Designing an antibody Fv against an Ensifer CSD domain-containing protein

The target is a CSD domain-containing protein from Ensifer, possibly a single domain of it.

Target sequence: MITGTIMRFDFNRGYGFVQPEDGSRAVYVDARALYRSGIKSIFPGQTFRFEIWKDEKGRIAARNLRL

Starting design, numbered sequentially along VH and along VL: VH: EVQLLESGPGLVKPSQTLSLTCTVSGGSISSIDYHWSWIRQHPGKGLEWIGYIYFTGRTNYNPSLKSRVAMSVDTSKNQFSLTLSSVTAADTAVYYCARDNLFIGAFDIWGQGTLVTVSS VL: DIQMTQSPSSLSASVGDRVTIACRASQSISILLNWYQQKPGKAPKLLIYAADNLESGVPSRFSGSGSGTDFTLTISSVRPEDFATYFCQQTVQYPDTFGQGTKVDIK

Folding the sequences together gives this model.
């Protein structure tokens, strides 16, 4: 689990990126991952704890997000 | 097709400021998907990441250069820029701008590079 | 900073040879390892990202493997156009860092 902050989220396209606190690179997050994690809304500066994984398209993505 | 092109003076005197601009064509610099990076390659040596700028103006610099580096973005011109102050001969390198694709975590598009020589 | 060490620094190969380049990280970088090809006078070109994902347009003779600290780039049957210098790069944390490069010469 790592902690990060929302950089930007494009609501029309349903994805965005989270910047980890520890200096790690930005991580892709989509509406599906948020929904599966029980997160219904997001705002600038909001932080999450999450896991990094490589998804089926080879992207470095967040899953299992928690407030 | 997205392309990146570096421009700026090829010769800079010691103690002066190196200034470079990267022009993005075939795509928009104003995108949540990308960091816009500068990377340099010293003669006969490897590559060194200088830093990135996001379209919002947010920056992240290599700690080794942080005190001398500034970056800026001009979304109206579709450009981002690098300044490196107080240069020495150690700053002689080929300077690249590059697009960091945040989906895959890699520099997927590079400019052609520009040689900057620091010499009296 | 995470140091990236490549081996060998250079090698020579004949057309058709299998070429293997190693990259070692000073600490675990998970799978966040990229490979770039650089031909003389040209910018680097992305070959492989996330350890083993081939970038679009890259020939299938290139492959990557590894996780943690030890990674490998393989060219299954080297071609004349593969004469170049190859760099690995970690991207798990900033600053991004690169290996020193491996020059591949074609005999």
């Amino acid at each position: 689990m790592i902690t990060g902050t929302i950089m930007r989220f494009d609501f029309n396209r349903g994805y965005g990126f989270v910047q980890p606190e520890d200096g790690s690179r930005a991580v892709y997050v989509d509406a599906r991952a948020l929904y599966r994690s029980g997160i219904k809304s997001i705002f600038p500066g909001q932080t999450f704890r999450f896991e990094i994984w490589k998804d089926e398209k080879g992207r470095i993505a967040a899953r299992n997000l928690r407030l | 097709e997205v392309q990146l092109l570096e421009s700026g003076p090829g010769l800079v005197k010691p103690s002066q400021t190196l200034s470079l601009t990267c022009t993005v064509s075939g795509g928009s610099i104003s995108s949540i998907d990308y960091h816009w990076s500068w990377i340099r390659q010293h003669p006969g040596k490897g590559l060194e990441w200088i830093g990135y700028i996001y379209f919002t103006g947010r920056t992240n610099y290599n700690p080794s250069l942080k005190s001398r580096v500034a970056m800026s973005v001009d979304t109206s011109k579709n450009q981002f820029s690098l300044t490196l102050s107080s240069v020495t001969a150690a700053d002689t390198a080929v300077y690249y701008c590059a697009r960091d694709n945040l989906f895959i975590g890699a520099f997927d598009i590079w400019g052609q590079g520009t040689l900057v020589t620091v010499s009296s | 900073d995470i140091q990236m060490t490549q081996s060998p620094s250079s090698l020579s190969a004949s057309v058709g040879d299998r070429v293997t380049i190693a990259c070692r990280a000073s600490q675990s970088i998970s799978i966040l390892l990229n490979w770039y090809q650089q031909k003389p006078g040209k910018a680097p070109k992305l070959l492989i990202y996330a350890a083993d994902n081939l970038e679009s347009g890259v020939p299938s003779r290139f492959s990557g493997s590894g996780s943690g600290t030890d990674f490998t780039l393989t060219i299954s049957s080297v071609r004349p156009e593969d004469f170049a210098t190859y760099f690995c790069q970690q991207t798990v944390q900033y600053p991004d860092t690169f290996g020193q490069g491996t020059k591949v010469d074609i005999k």

All structures and binding outcomes here are computed predictions, untested by experiment.

With VH L102Y in place, predicted binding is far weaker than for the starting design. VH Leu102, in CDR-H3, rests against the target's Phe17, whereas the tyrosine variant cannot be placed reliably on the target. A large polar ring may not fit this spot.

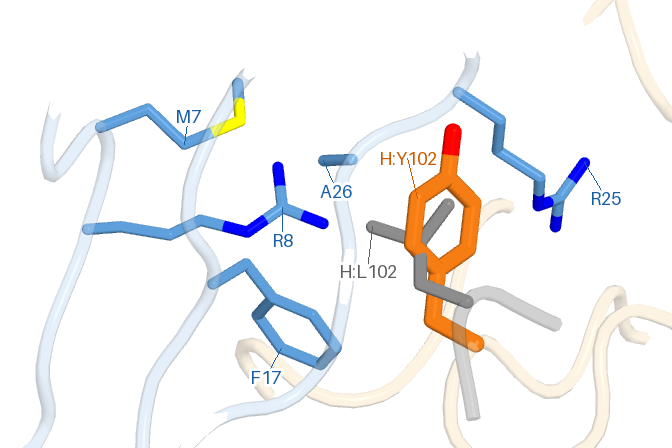
VH L102Y near the target's Met7 and Phe17, with the old side chain gray, the new one orange and target residues blue. Dashes in these pictures mark polar contacts in a single prediction; only those that persist from model to model count as bonds in the text.

Predicted binding after VH L102M is weaker. Methionine keeps leucine's contact with the target's Phe17 and also reaches its Met7, so the contacts alone do not explain the loss. Ordering a more flexible side chain may carry a cost.

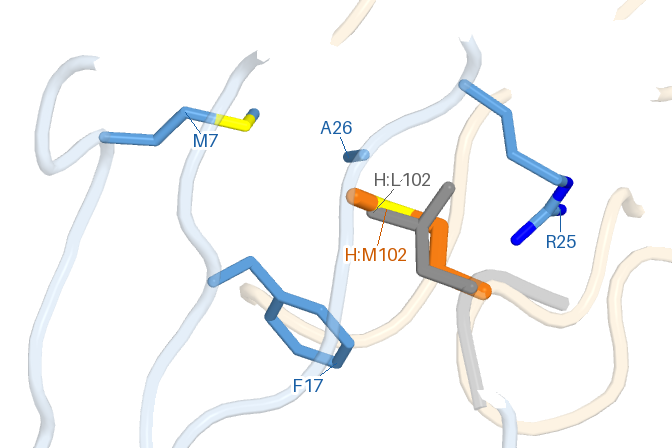
VH L102M with the target's Met7 and Phe17.

Computed affinity following VH D100Y decreases sharply. VH Asp100, in CDR-H3, forms a salt bridge with the target's Arg25. Tyrosine removes the charge and adds bulk, either of which could explain why no dependable binding mode emerges.

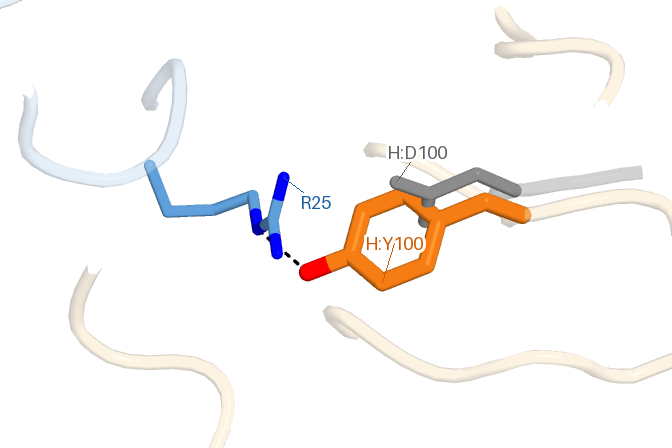
VH D100Y with the target's Arg25.

For VH L102V, the prediction is much worse binding, and the model of the complex becomes uncertain. Valine may be too short to cover the target's Phe17. Since tyrosine and methionine also lose, the site seems to select leucine's particular shape.

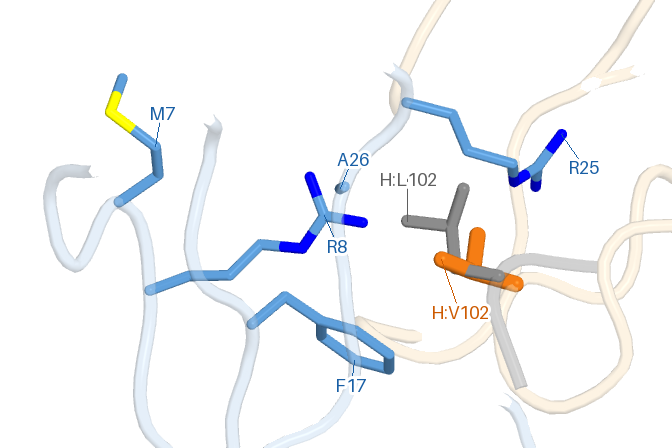
VH L102V near the target's Met7 and Phe17.

With VH F103Y, affinity is expected to fall steeply. VH Phe103, in CDR-H3, lies among the target's Tyr15, Phe17, Tyr28 and Arg59, and makes a backbone-to-backbone hydrogen bond with its Ile60. The variant has no trustworthy bound arrangement, perhaps because the added hydroxyl lacks room or a partner. The starting design remains the best so far.

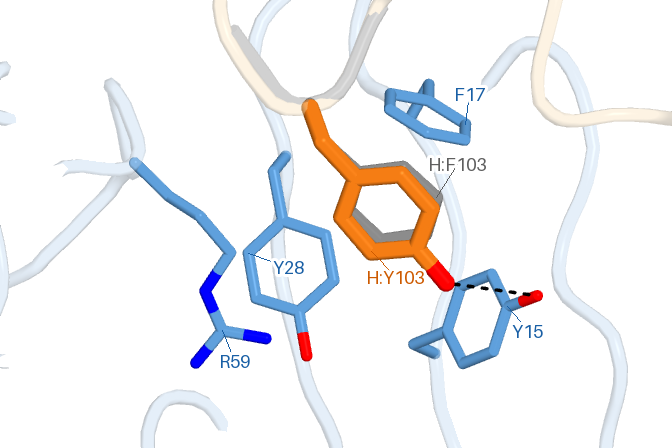
VH F103Y with the target's Tyr15, Phe17, Tyr28 and Arg59.

With VH H35F/VL L32F in place, modelled binding is stronger. In CDR-H1, VH His35 only grazes the target's Met7, while phenylalanine settles against it. In CDR-L1, VL Phe32 keeps leucine's contact with the target's Ile60. VH Arg58 also gains contact and a hydrogen bond with the target's Gln19. Aromatic rings plausibly suit these nonpolar partners, though the credit cannot be divided. Both replacements are carried forward.

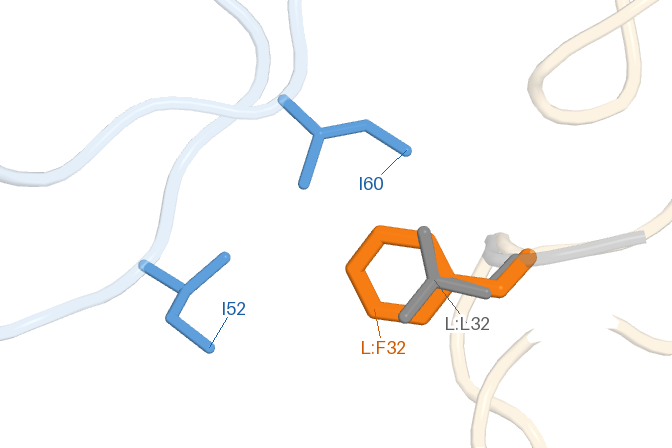
VL L32F with the target's Ile52 and Ile60.

Predicted binding after VH I32V/F103Y is far weaker than for the best design so far, with no convincing placement on the target. VH Ile32, in CDR-H1, ordinarily touches the target's Arg8, Tyr15 and Phe17, and valine is a carbon smaller. Because VH F103Y already loses heavily alone, we learn little about the valine.

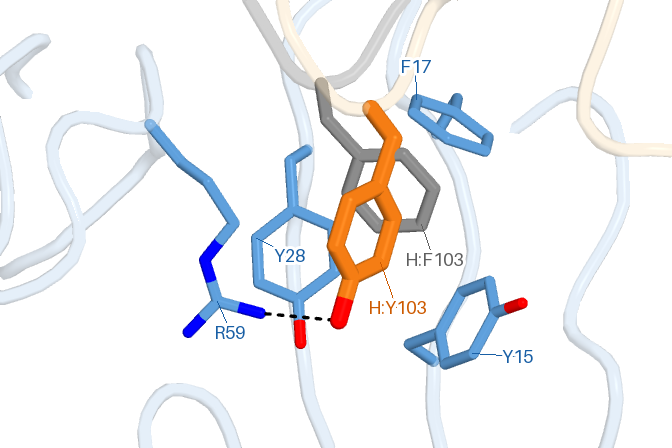
VH F103Y with the target's Tyr15, Phe17, Tyr28 and Arg59.

Computed affinity following VH Y52D/VL F32G drops greatly, and the bound arrangement is unresolved. VH Tyr52, in CDR-H2, has only marginal contact with the target's Gln19, while VL Phe32 covers its Ile60. Stripping away that cover is a plausible cause, but exchanging a ring for a charge in VH could matter too.

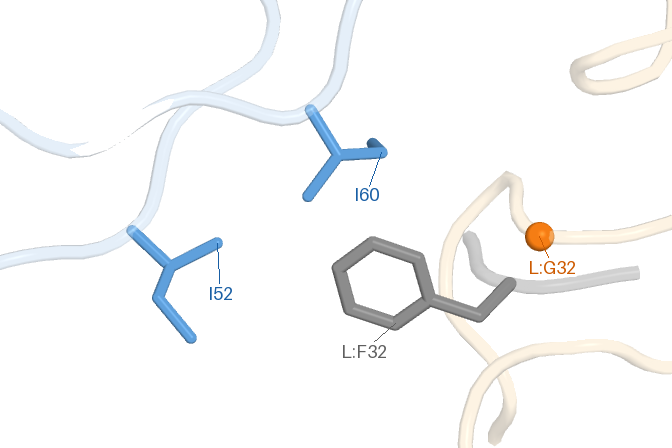
VL F32G with the target's Ile52 and Ile60.

For VL D52N, the prediction is worse binding. In CDR-L2, the salt bridge from VL Asp52 to the target's Lys54 becomes a neutral hydrogen bond. The two side chains are nearly identical in shape, which suggests that the charge itself matters.

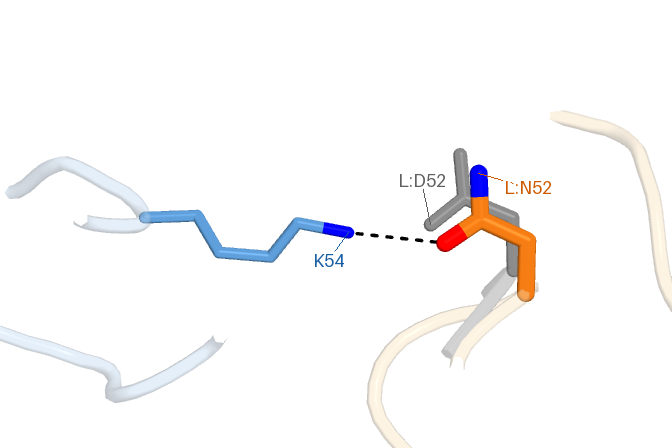
VL D52N with the target's Lys54.

With VL N53S, affinity will probably stay about the same. Serine at this neighboring CDR-L2 position preserves asparagine's hydrogen bond to the target's Lys54, and VL Phe32 picks up the target's Ile52. Either small polar residue appears adequate, and the best design so far keeps asparagine.

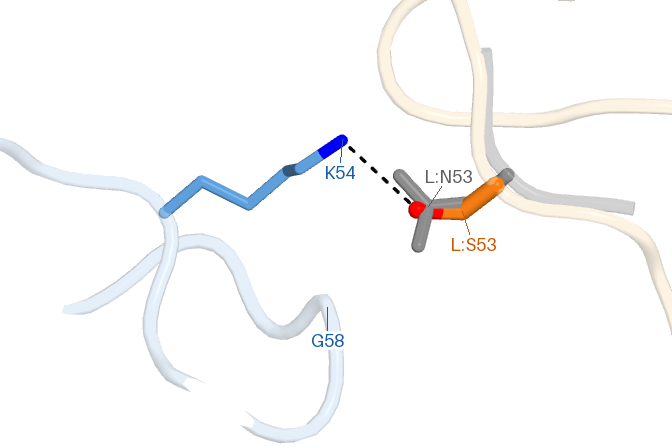
VL N53S with the target's Lys54 and Gly58.

With VH T56W/VL T91K in place, predicted binding is much weaker. In CDR-H2, tryptophan lies against the target's Met7 and Arg8, where threonine only skims Arg8, and VH Phe35 gains the target's Ala26. In CDR-L3, however, lysine gives up the hydrogen bonds and close contact of VL Thr91 with the target's Arg25. The VL Asp96 salt bridge to Arg25 and the VH Arg58 hydrogen bond also disappear. A positive charge beside arginine is the likely problem, although neither replacement is tested alone.

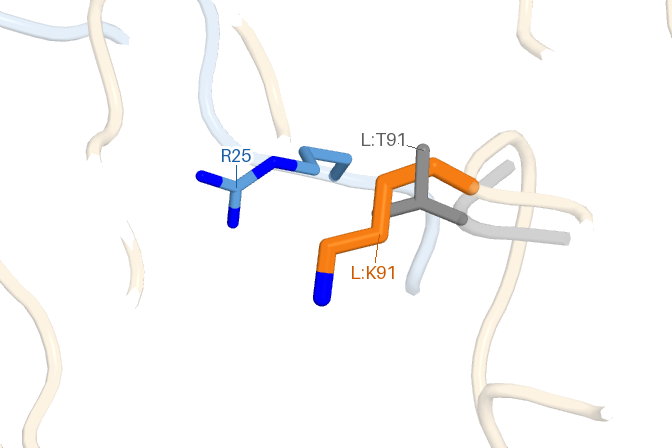
VL T91K with the target's Arg25.

Modelled binding after VL A50D is weaker. VL Ala50, in CDR-L2, touches the target's Lys54 and hydrogen-bonds to it through the backbone. Aspartate instead forms a salt bridge with the target's Arg25, which VL Phe32 now contacts too. Meanwhile VH Asp100 loses its own bridge to Arg25, VH Phe103 loses the target's Arg59, and VH Arg58 loses its hydrogen bond. The new ion pair seems to compete with existing interactions.

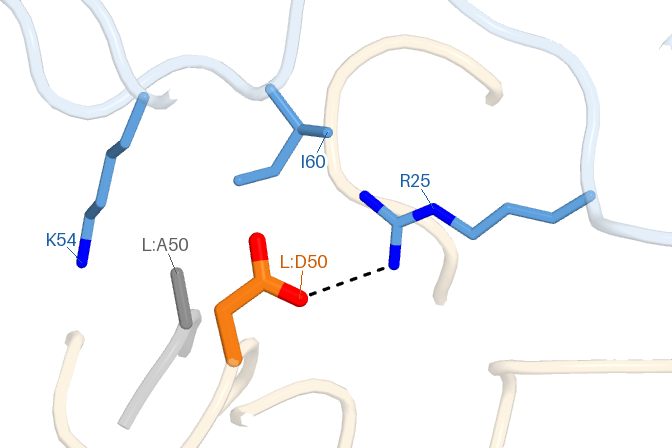
VL A50D with the target's Arg25, Lys54 and Ile60.

Computed affinity following VH D33E decreases. VH Asp33, in CDR-H1, touches and hydrogen-bonds to the target's Tyr15, whereas glutamate contacts its Phe17 instead. The charge is unchanged, so the extra methylene probably carries the carboxylate out of hydrogen-bonding position.

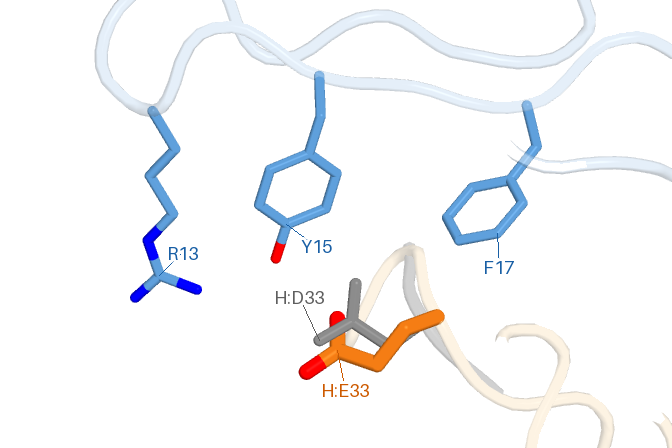
VH D33E with the target's Arg13, Tyr15 and Phe17.

For VL D96F, the prediction is better binding. This CDR-L3 replacement trades a salt bridge with the target's Arg25 for a ring lying against it. VL Phe32 gains the target's Ile52, while VH Arg58 loses its hold on the target's Gln19 and VL Thr91 fits less closely against Arg25. Arginine's flat, charged end can interact well with aromatic faces, and with VH Asp100 still present, a second acid may be worth less than a ring. The replacement is carried forward.

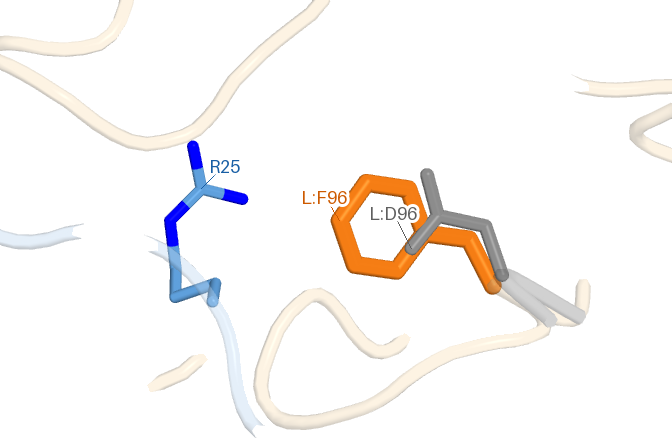
VL D96F with the target's Arg25.

With VH R58K, affinity is expected to hold roughly steady. In the best design so far, this CDR-H2 arginine merely brushes the target's Met7 and Gln19, and lysine likewise brushes Gln19. Such a peripheral position seems to accept either long basic residue, and arginine stays.

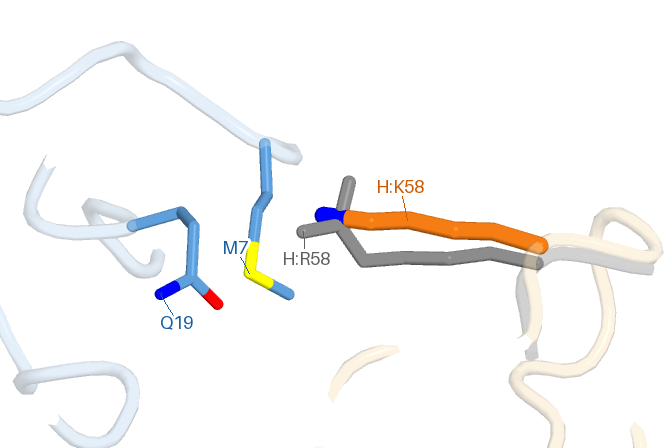
VH R58K with the target's Met7 and Gln19.

With VH R58V/VL Y94Q in place, predicted binding is far weaker. Valine makes no lasting contact with the target. In CDR-L3, VL Tyr94 lies against the target's Arg25, but glutamine only grazes its Gly23, and VL Ala50 also loosens from the target's Lys54. Since VH Arg58 has little contact to lose, removal of the ring is the likelier cause, though the pair cannot prove it.

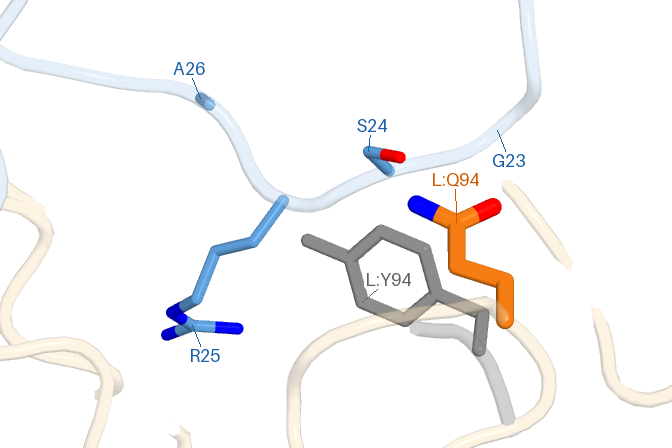
VL Y94Q with the target's Gly23, Ser24, Arg25 and Ala26.

Modelled binding after VH F103V/VL F32W is about the same. Valine retains the target's Phe17, Tyr28 and Arg59, but loses Tyr15 and the backbone bond to Ile60. Tryptophan keeps the target's Ile60 and exchanges Ile52 for Arg25 and Val27. Nearby VL residues shift from the target's Lys54 toward its Gly58 and Ile60, and VH Ile32 also loses Tyr15. Gains may offset losses, so neither replacement is shown to be neutral alone, and neither is kept.

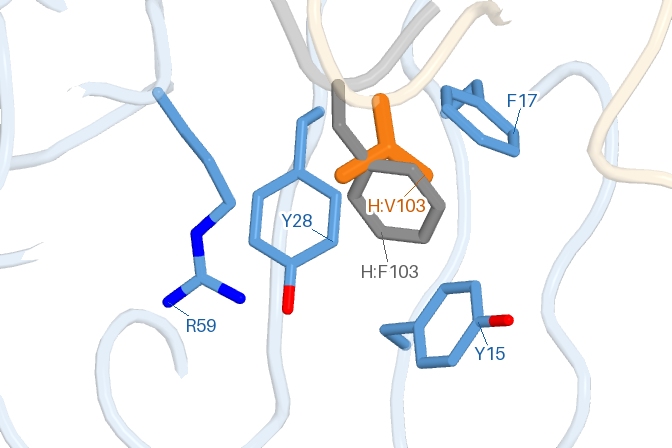
VH F103V with the target's Tyr15, Phe17, Tyr28 and Arg59.

Computed affinity following VH G105W increases over the best design so far. VH Gly105, in CDR-H3, hardly reaches the target's Arg25 and Ile60. Tryptophan lies against both and hydrogen-bonds to the backbone of the target's Ala26, apparently filling vacant space while satisfying its ring NH. VH Arg58 regains its bond to the target's Gln19, although VL Phe32 loses the target's Ile52 and VL Val92 loses its backbone bond with Arg25. The replacement is kept.

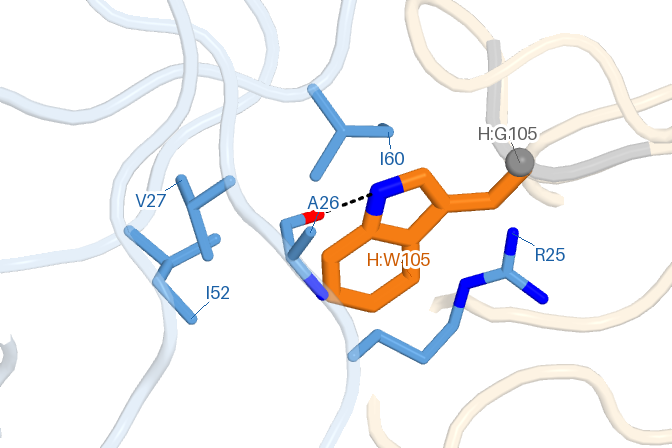
VH G105W with the target's Arg25, Ala26 and Ile60.

The best design overall combines VH H35F/G105W with VL L32F/D96F. It has a confidently modelled interface and is predicted to bind far better than the starting design.

Final design: VH: EVQLLESGPGLVKPSQTLSLTCTVSGGSISSIDYFWSWIRQHPGKGLEWIGYIYFTGRTNYNPSLKSRVAMSVDTSKNQFSLTLSSVTAADTAVYYCARDNLFIWAFDIWGQGTLVTVSS VL: DIQMTQSPSSLSASVGDRVTIACRASQSISIFLNWYQQKPGKAPKLLIYAADNLESGVPSRFSGSGSGTDFTLTISSVRPEDFATYFCQQTVQYPFTFGQGTKVDIK

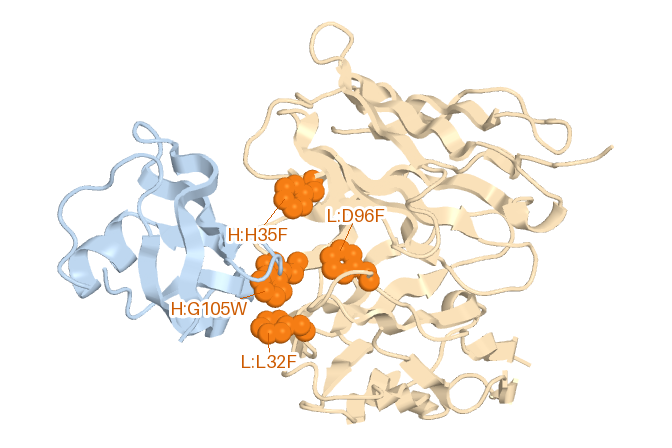
The final complex, with the target pale blue, the binder pale orange and side chains that differ from the start as orange spheres.

The predictions favor a binder that surrounds the target's Arg25 with an acid at VH 100, a hydrogen-bonding threonine at VL 91, and aromatic rings at VL 94, VL 96 and VH 105. On the target's aromatic patch of Tyr15, Phe17 and Tyr28, they favor a precise fit, with the short acid at VH 33, leucine at VH 102 and phenylalanine at VH 103, supported by VH Ile32. Valine at VH 103 holds level only in a variant that also has tryptophan at VL 32.

The target's Lys54 is best served by a negative charge at VL 52 and a small hydrogen-bonding residue at VL 53. Phenylalanines at VH 35 and VL 32, favored as a pair, cover the target's Met7 and Ile60, while VH 58 accepts arginine or lysine.

The predictions argue against a hydroxyl on the VH 103 ring, reshaping VH Leu102, lengthening VH Asp33, removing the charge at VH 100 or VL 52, and adding a competing acid at VL 50. On the less certain evidence of paired replacements, they also discourage a positive charge at VL 91 and loss of the rings at VL 32 or VL 94.